# A nanobody against HUB1, side chain by side chain

How does a protein get a grip on a surface where greasy and charged groups sit side by side? Covering hydrocarbon is usually favorable, but covering a charge strips away its water, and something has to make up the cost. That is our problem with the ubiquitin-like modifier HUB1 from Pleosporales. The site is a largely nonpolar helix face, with a strand nearby and loops that carry charges of both signs.

Here is the target: MIVVTVNDRLGTKTQVPCLPSDPIKVLKAMVAAKIGRPVHEIMLKRQGERPFLDSLTIADYSISNGVQIDLELNTGD

And here is our starting nanobody: DVQLVESGGGLVQPGGSLRLSCAASGRTSSTSVMGWFRQAPGKEREFIGAIILSLGRAYYALSEYGRFTISRDNSKNTLYLQMNSLRPEDTAVYYCAANRDFSGLTERDYQYWGQGTLVTVSS

Modelled complex:
Amino acid sequence: MIVVTVNDRLGTKTQVPCLPSDPIKVLKAMVAAKIGRPVHEIMLKRQGERPFLDSLTIADYSISNGVQIDLELNTGD
Amino acid sequence: DVQLVESGGGLVQPGGSLRLSCAASGRTSSTSVMGWFRQAPGKEREFIGAIILSLGRAYYALSEYGRFTISRDNSKNTLYLQMNSLRPEDTAVYYCAANRDFSGLTERDYQYWGQGTLVTVSS
């Protein structure tokens, strides 16, 4: 069990308890549920990288406990 | 379709425990997600956690992690919420919800909702 910290552009942190084996799709859904947004508006990424792919796992991106990742909203979609 | 009926709510002292049940009937084999929400007076409905059936485990909002446990009895099509170490701020109407496919966990993604069961935590 790890806690992933997701930061938005305003400095708001969303923390999600999860397993490294969980799909990115699940991480996005948990973040979306916490902030009250549709999941398709959620993009998770590291600074300067492409958004994470839904079908890969948290472990595939080497996300460990306490690692901070970026939240961007895809509101134009 | 799917009908959801919550039960087990009531009055409990702070520090106490309570187990809520959500009996599902109808086309229950078509559900992919079952979850719990709550709504305290004057607040928006809040996500507690859910079981994603294809993944076989429960997922929780961090604020409730460790105090609440979600489980499911497949033989009875019943979802449970075990609540421990209850606090007055846990006072709310608790709702069970279900989704046919895993499109998301946000409130509007759920197609089926129960009528709710009231939990009052009072000193």

Every structure and outcome here is computed, and none is measured. We number residues sequentially along each chain, without an antibody numbering scheme. Each design is made from the best one so far, which we call the baseline, and is compared with it.

## CDR2 and CDR3 across the helix face

We begin with R57F, which in this binder is predicted to reduce binding sharply. The binder's R57, in CDR2, lies against target L19 and forms a salt bridge with target D22. With phenylalanine there, no reliable complex emerges. A ring could plausibly cover a leucine, but it cannot pair with a carboxylate, so the missing polar partner may be part of the cost.

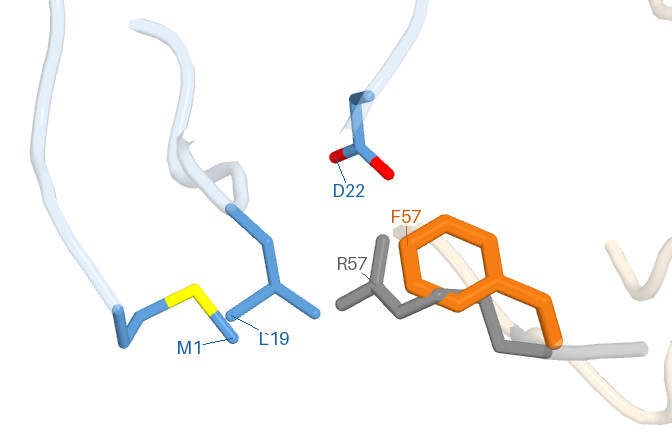
R57F overlaid on the earlier pose, with the old side chain in gray, the new one in orange, and target M1, L19 and D22 in blue. These views use one predicted model apiece and draw its polar contacts as dashes; the discussion ignores those that don't recur across predictions.

Relative to the baseline, L105F makes the nanobody a far better predicted binder. In CDR3, L105 rests on A29 and M30 of the target helix; phenylalanine keeps both and reaches V26 too. The broader ring probably covers this nonpolar patch more fully. Other contacts shift as well: binder L62 picks up target V16 and K34, and binder T106 picks up A33, while binder F47 and I52 lose their packing on the helix. We carry L105F forward.

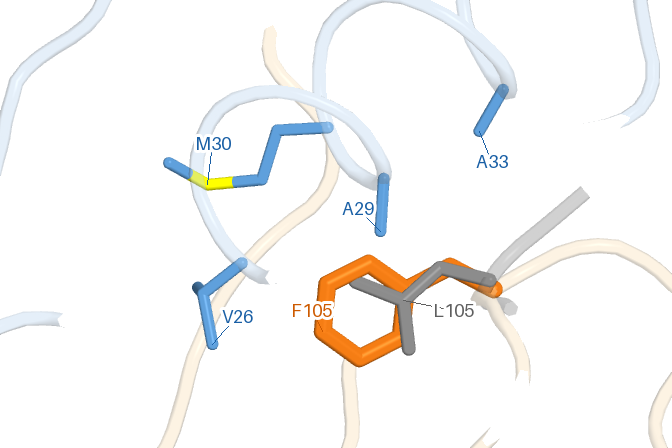
L105F with target V26, A29, M30 and A33.

As a result of Y59T, predicted affinity decreases steeply. The binder's Y59 does two jobs, hydrogen bonding to target D22 and lying across D22, V26 and M30. The variant cannot be placed with confidence. Threonine still has a hydroxyl, but it is probably too short to span that surface.

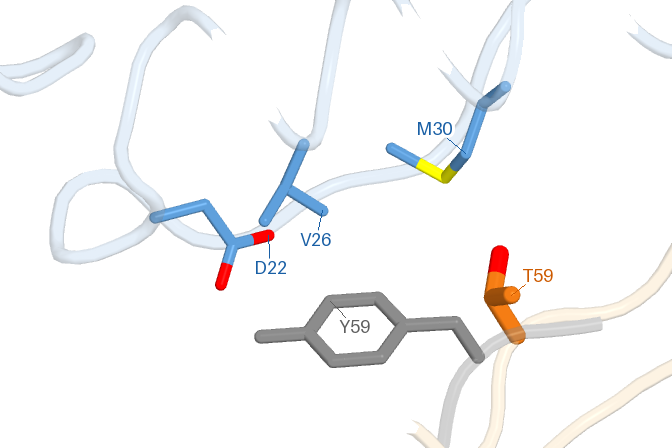
Y59T with target D22, V26 and M30.

It would seem that F105M leaves modelled affinity much lower. We trade the ring on target V26, A29 and M30 for a flexible chain, and the binding geometry becomes uncertain. Methionine is nonpolar, as leucine is, which suggests that shape matters here beyond greasiness.

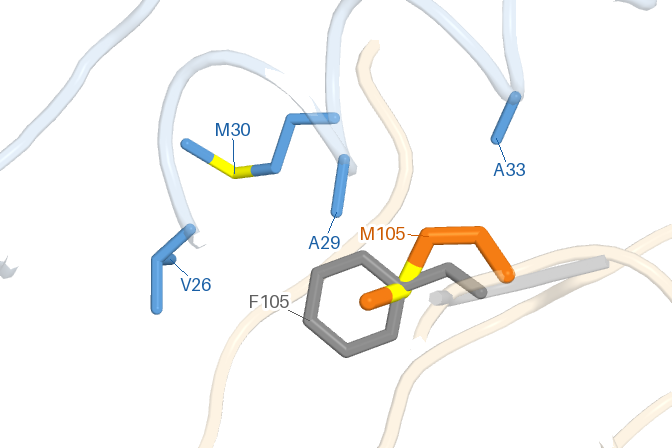
F105M overlaid on the earlier pose, with target V26, A29, M30 and A33.

Introducing Y59V+F102Y greatly lowers the binder's predicted affinity. Valine cannot make Y59's hydrogen bond to target D22. Meanwhile binder F102, which touches target K25 and V26 and has a backbone hydrogen bond to K25, acquires a hydroxyl. With paired swaps and no dependable structure, we cannot divide the blame.

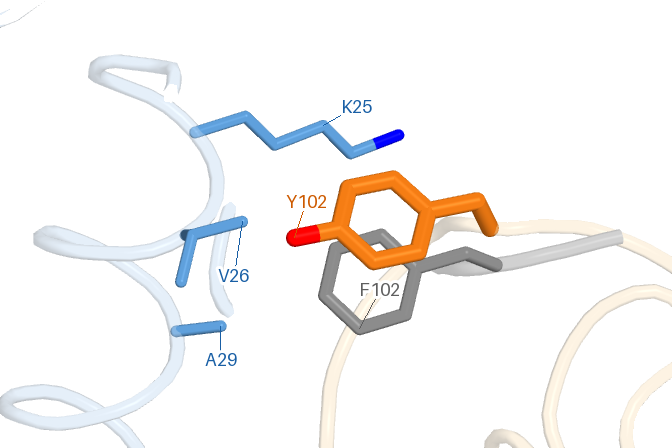
F102Y overlaid on the earlier pose, with target K25, V26 and A29.

R57K+G104M is expected to lower affinity substantially. Lysine keeps the charge that pairs with target D22, but lacks arginine's flat, multiply hydrogen-bonding tip. Methionine adds bulk where binder G104 only grazes target A29 and V39. Either change could explain why no convincing complex appears.

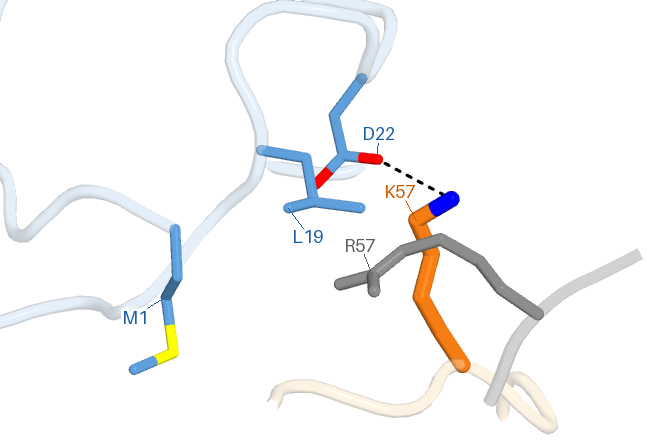
R57K with target M1, L19 and D22.

In this binder, F102D is predicted to weaken binding severely. The old ring lies along target K25 and V26, and the new design has no settled placement. You might expect aspartate to welcome a neighboring lysine, but much of a lysine is hydrocarbon. A short, charged group is probably a poor cover for that stem and the adjacent valine.

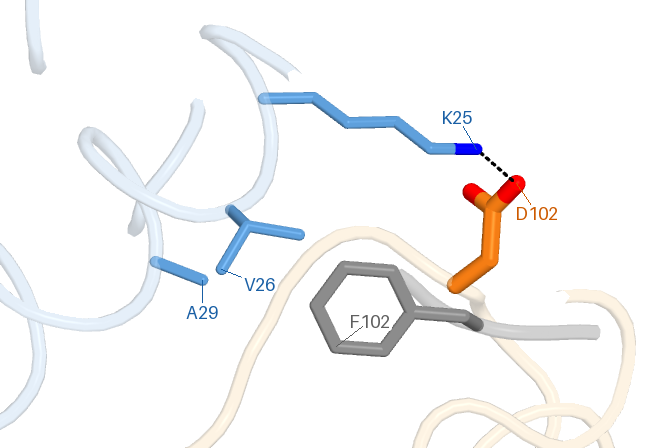
F102D with target K25, V26 and A29.

Against the baseline, G104R gives a far poorer predicted binder. Glycine just brushes target A29 and V39, and with arginine we get no trustworthy pose. Light contact need not mean spare room: a long side chain may crowd the target, or the loop may need glycine's backbone freedom.

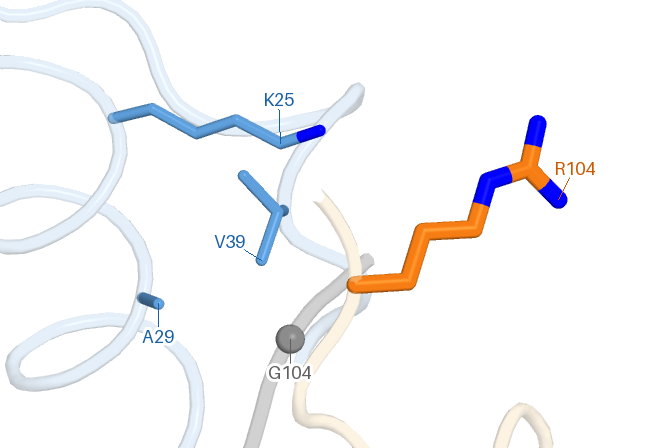
G104R overlaid on the earlier pose, with target K25, A29 and V39.

With L55D+Y59K, computed affinity falls a long way. Binder L55 normally sits on target P23, and Y59 spans D22, V26 and M30. Lysine could in principle pair with D22, but we have no credible structure that shows it. Both swaps bring charge to nonpolar contacts, a likely penalty that we cannot assign to either alone.

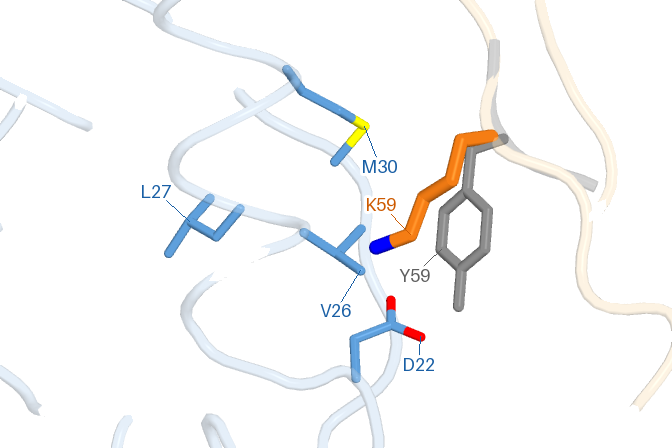
Y59K overlaid on the earlier pose, with target D22, V26, L27 and M30.

## The two ends of the target helix

T106I+Q111G, it appears, leaves predicted affinity higher. Binder T106 touches target A33; isoleucine keeps that contact and extends to R37 and P38 in the following loop, although binder F105 lets go of V26. Position 111 has no consistent target contact before or after. Extra nonpolar packing at 106 is a reasonable explanation, though this pair does not isolate it. Both swaps enter the baseline.

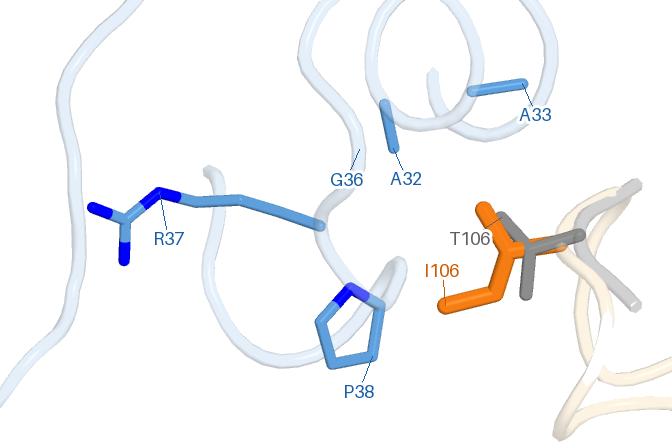
T106I with target A32, A33, G36, R37 and P38.

Putting Y59L into the binder lowers its modelled affinity drastically. In this baseline, the tyrosine contacts target D22 and V26 and hydrogen bonds to D22. Leucine offers nonpolar bulk without the ring or hydroxyl, and its complex is unresolved. Hydrocarbon alone seems insufficient here.

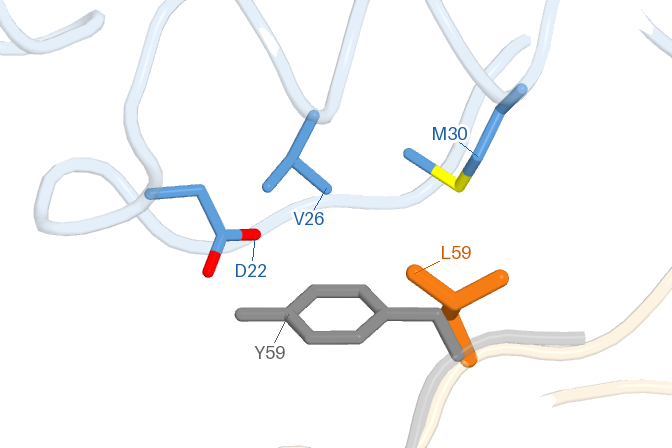
Y59L overlaid on the earlier pose, with target D22, V26 and M30.

F105L+I106T is expected to cost a great deal of affinity. Both positions return to their starting residues. Leucine still meets target A29 and M30, while threonine trades isoleucine's packing on A33, R37 and P38 for a contact with G36 and a hydrogen bond to the R37 backbone. That bond apparently does not repay what the pair gives up.

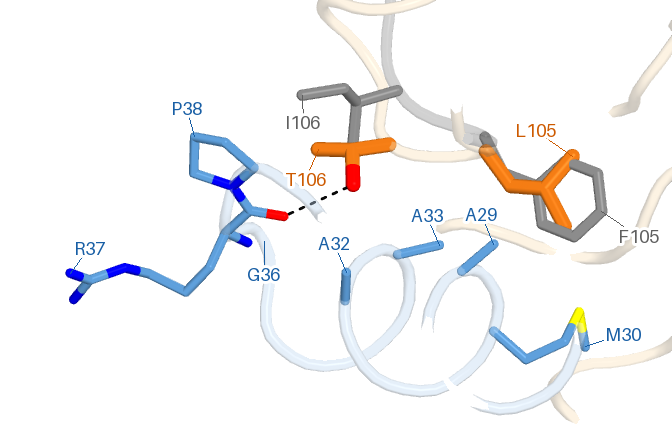
F105L+I106T with target residues including A29, M30, A33, G36, R37 and P38.

Here, I106W strongly reduces predicted binding. Tryptophan retains target A33, R37 and P38 and adds G36, but distant contacts change. Binder L62 moves from target V16 and K34 to P17, and binder F102 loses V26, while binder F47 and Y65 meet target M30 and M1, respectively. The large ring may be nudging the whole nanobody into a less favorable seat.

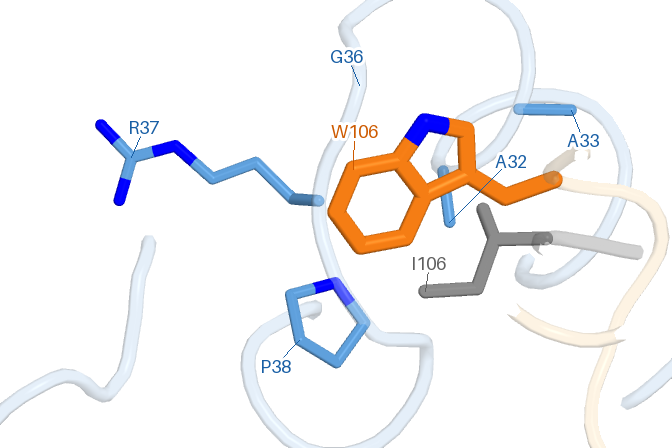
I106W with target A32, A33, G36, R37 and P38.

## CDR3, on and behind the contact surface

Relative to the baseline, Y110F yields a better predicted binder. Neither residue at this binder position keeps in touch with the target, so direct contacts do not explain the gain. Elsewhere, binder L62 adds target V31 and binder I106 adds G36. Perhaps removing the hydroxyl changes how CDR3 settles. We keep Y110F.

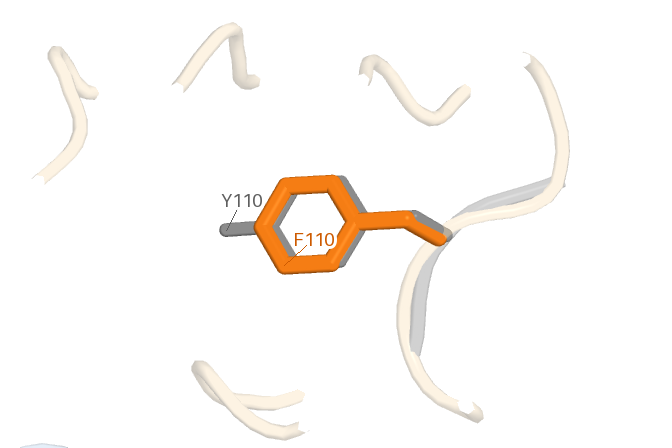
Y110F, with no target residue near enough to draw.

As a result of F102L+I106N, modelled affinity drops sharply. L102 preserves the backbone hydrogen bond to target K25 but loses the packing on K25, V26 and A29. N106 replaces isoleucine's packing with hydrogen bonds to the backbone of target A33 and R37. Binder L62 also loses V31, and binder R108 loses its contact with P38. Polar bonds seem unable to offset so much lost packing, though either swap could dominate.

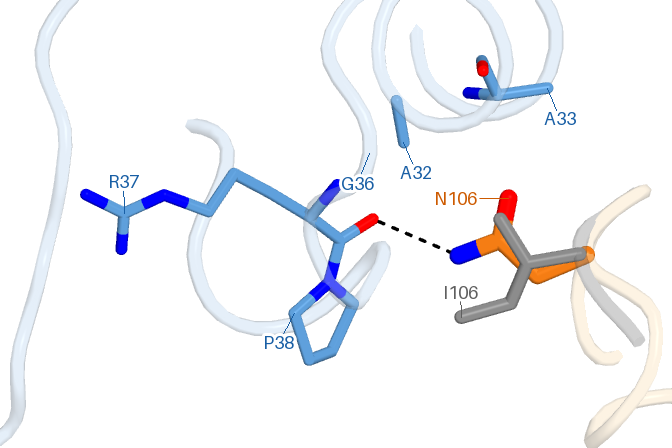
I106N with target A32, A33, G36, R37 and P38.

Now with F110 present, F105L+I106T would seem to leave predicted affinity lower. Leucine holds target A29 but loses M30, and threonine keeps only A33 from isoleucine's patch. Reduced coverage is the likely cause. The penalty is milder than before, so the same swaps can cost different amounts in different backgrounds.

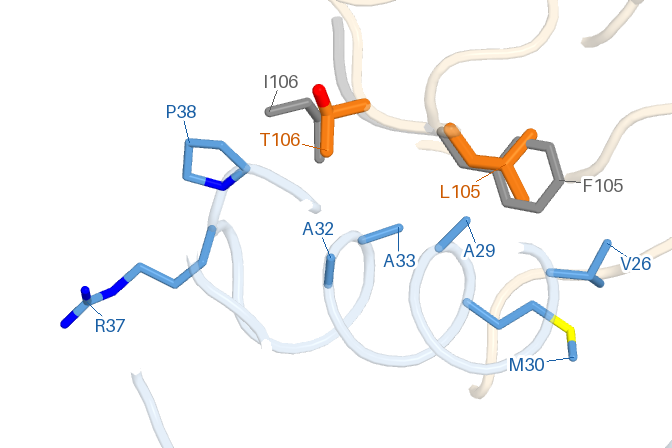
F105L+I106T with target residues including A29, M30, A33, R37 and P38.

Introducing F105L+I106F lowers computed affinity by a wide margin. L105 still meets target A29 and M30, and F106 adds A32 to everything isoleucine touches, while binder L62 loses V31. Touching more residues evidently need not mean fitting better. The cost could come from removing the ring at 105, adding it at 106, or both.

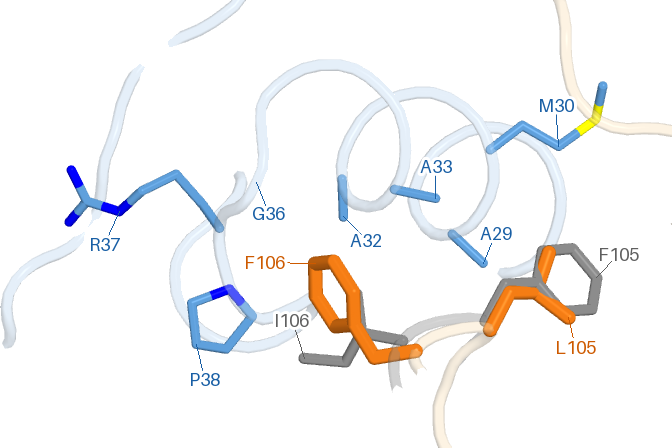
F105L+I106F with target A29, M30, A32, A33, G36, R37 and P38.

F105Y is expected to cut affinity heavily. We add just a hydroxyl to the ring resting on target A29 and M30, and the complex can no longer be modelled reliably. That group may lack room, or may be shielded from water without finding a good partner.

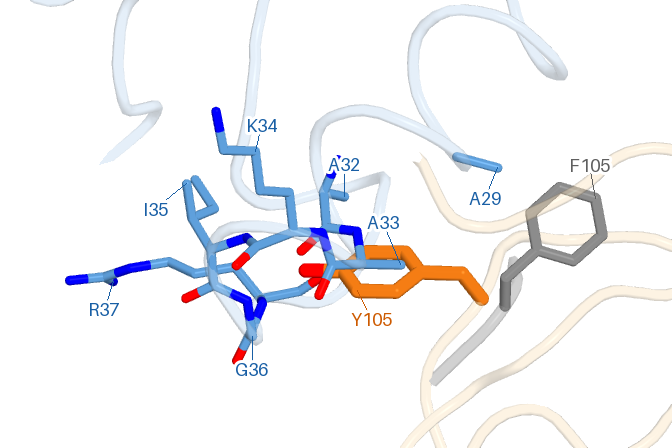
F105Y overlaid on the earlier pose, with target A29 and A32 through R37.

In this binder, I106T reduces predicted binding. Isoleucine covers target A33, G36, R37 and P38, whereas threonine merely skims A33 and R37. Binder L62 and R108 also lose target V31 and P38, respectively. Because this swap stands alone, it supports a contribution from isoleucine itself, and we retain I106.

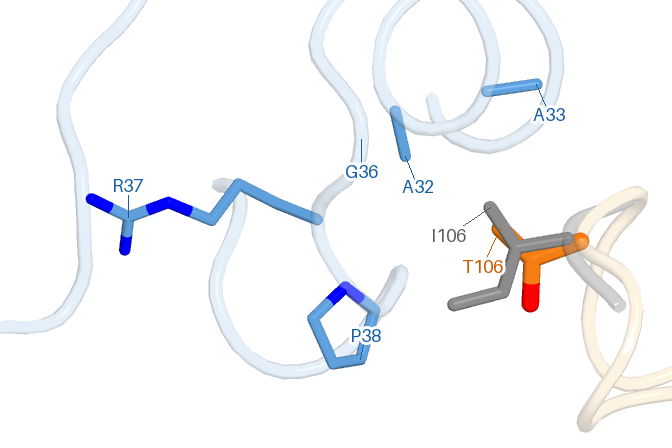
I106T with target A32, A33, G36, R37 and P38.

## The whole interface

The best design overall carries L105F+T106I+Y110F+Q111G. It is predicted to bind far better than the start, and its interface is modelled with confidence.

Here is its sequence: DVQLVESGGGLVQPGGSLRLSCAASGRTSSTSVMGWFRQAPGKEREFIGAIILSLGRAYYALSEYGRFTISRDNSKNTLYLQMNSLRPEDTAVYYCAANRDFSGFIERDFGYWGQGTLVTVSS

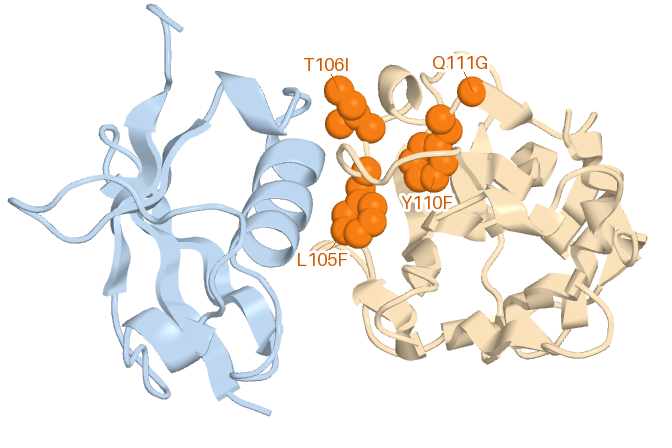
The final complex, with the target in pale blue, the binder in pale orange, and side chains that differ from the start as orange spheres.

So what does this target want? In the binder's CDR2, the predictions favor keeping R57 and Y59, which give target D22 a salt bridge and a hydrogen bond while covering nonpolar neighbors. Binder L55 on target P23, framework L62 on V16, M30, V31 and K34, and binder R108 on P38 add packing, though none is tested alone.

In CDR3, they favor phenylalanine at 102 over target K25, V26 and A29, glycine at 104, and phenylalanine at 105 over A29 and M30. At 106 they favor isoleucine, a medium-sized nonpolar group where the target helix gives way to a loop. Away from the contact surface, F110 is preferred to tyrosine, while the separate effect of G111 is unknown.

The predictions argue against shortening Y59, bringing charge onto the helix's nonpolar patch, adding a hydroxyl or an aliphatic replacement at 105, and making 106 either polar or aromatic. What they reward is closely fitted nonpolar cover along the helix, with polar partners kept in place for target D22.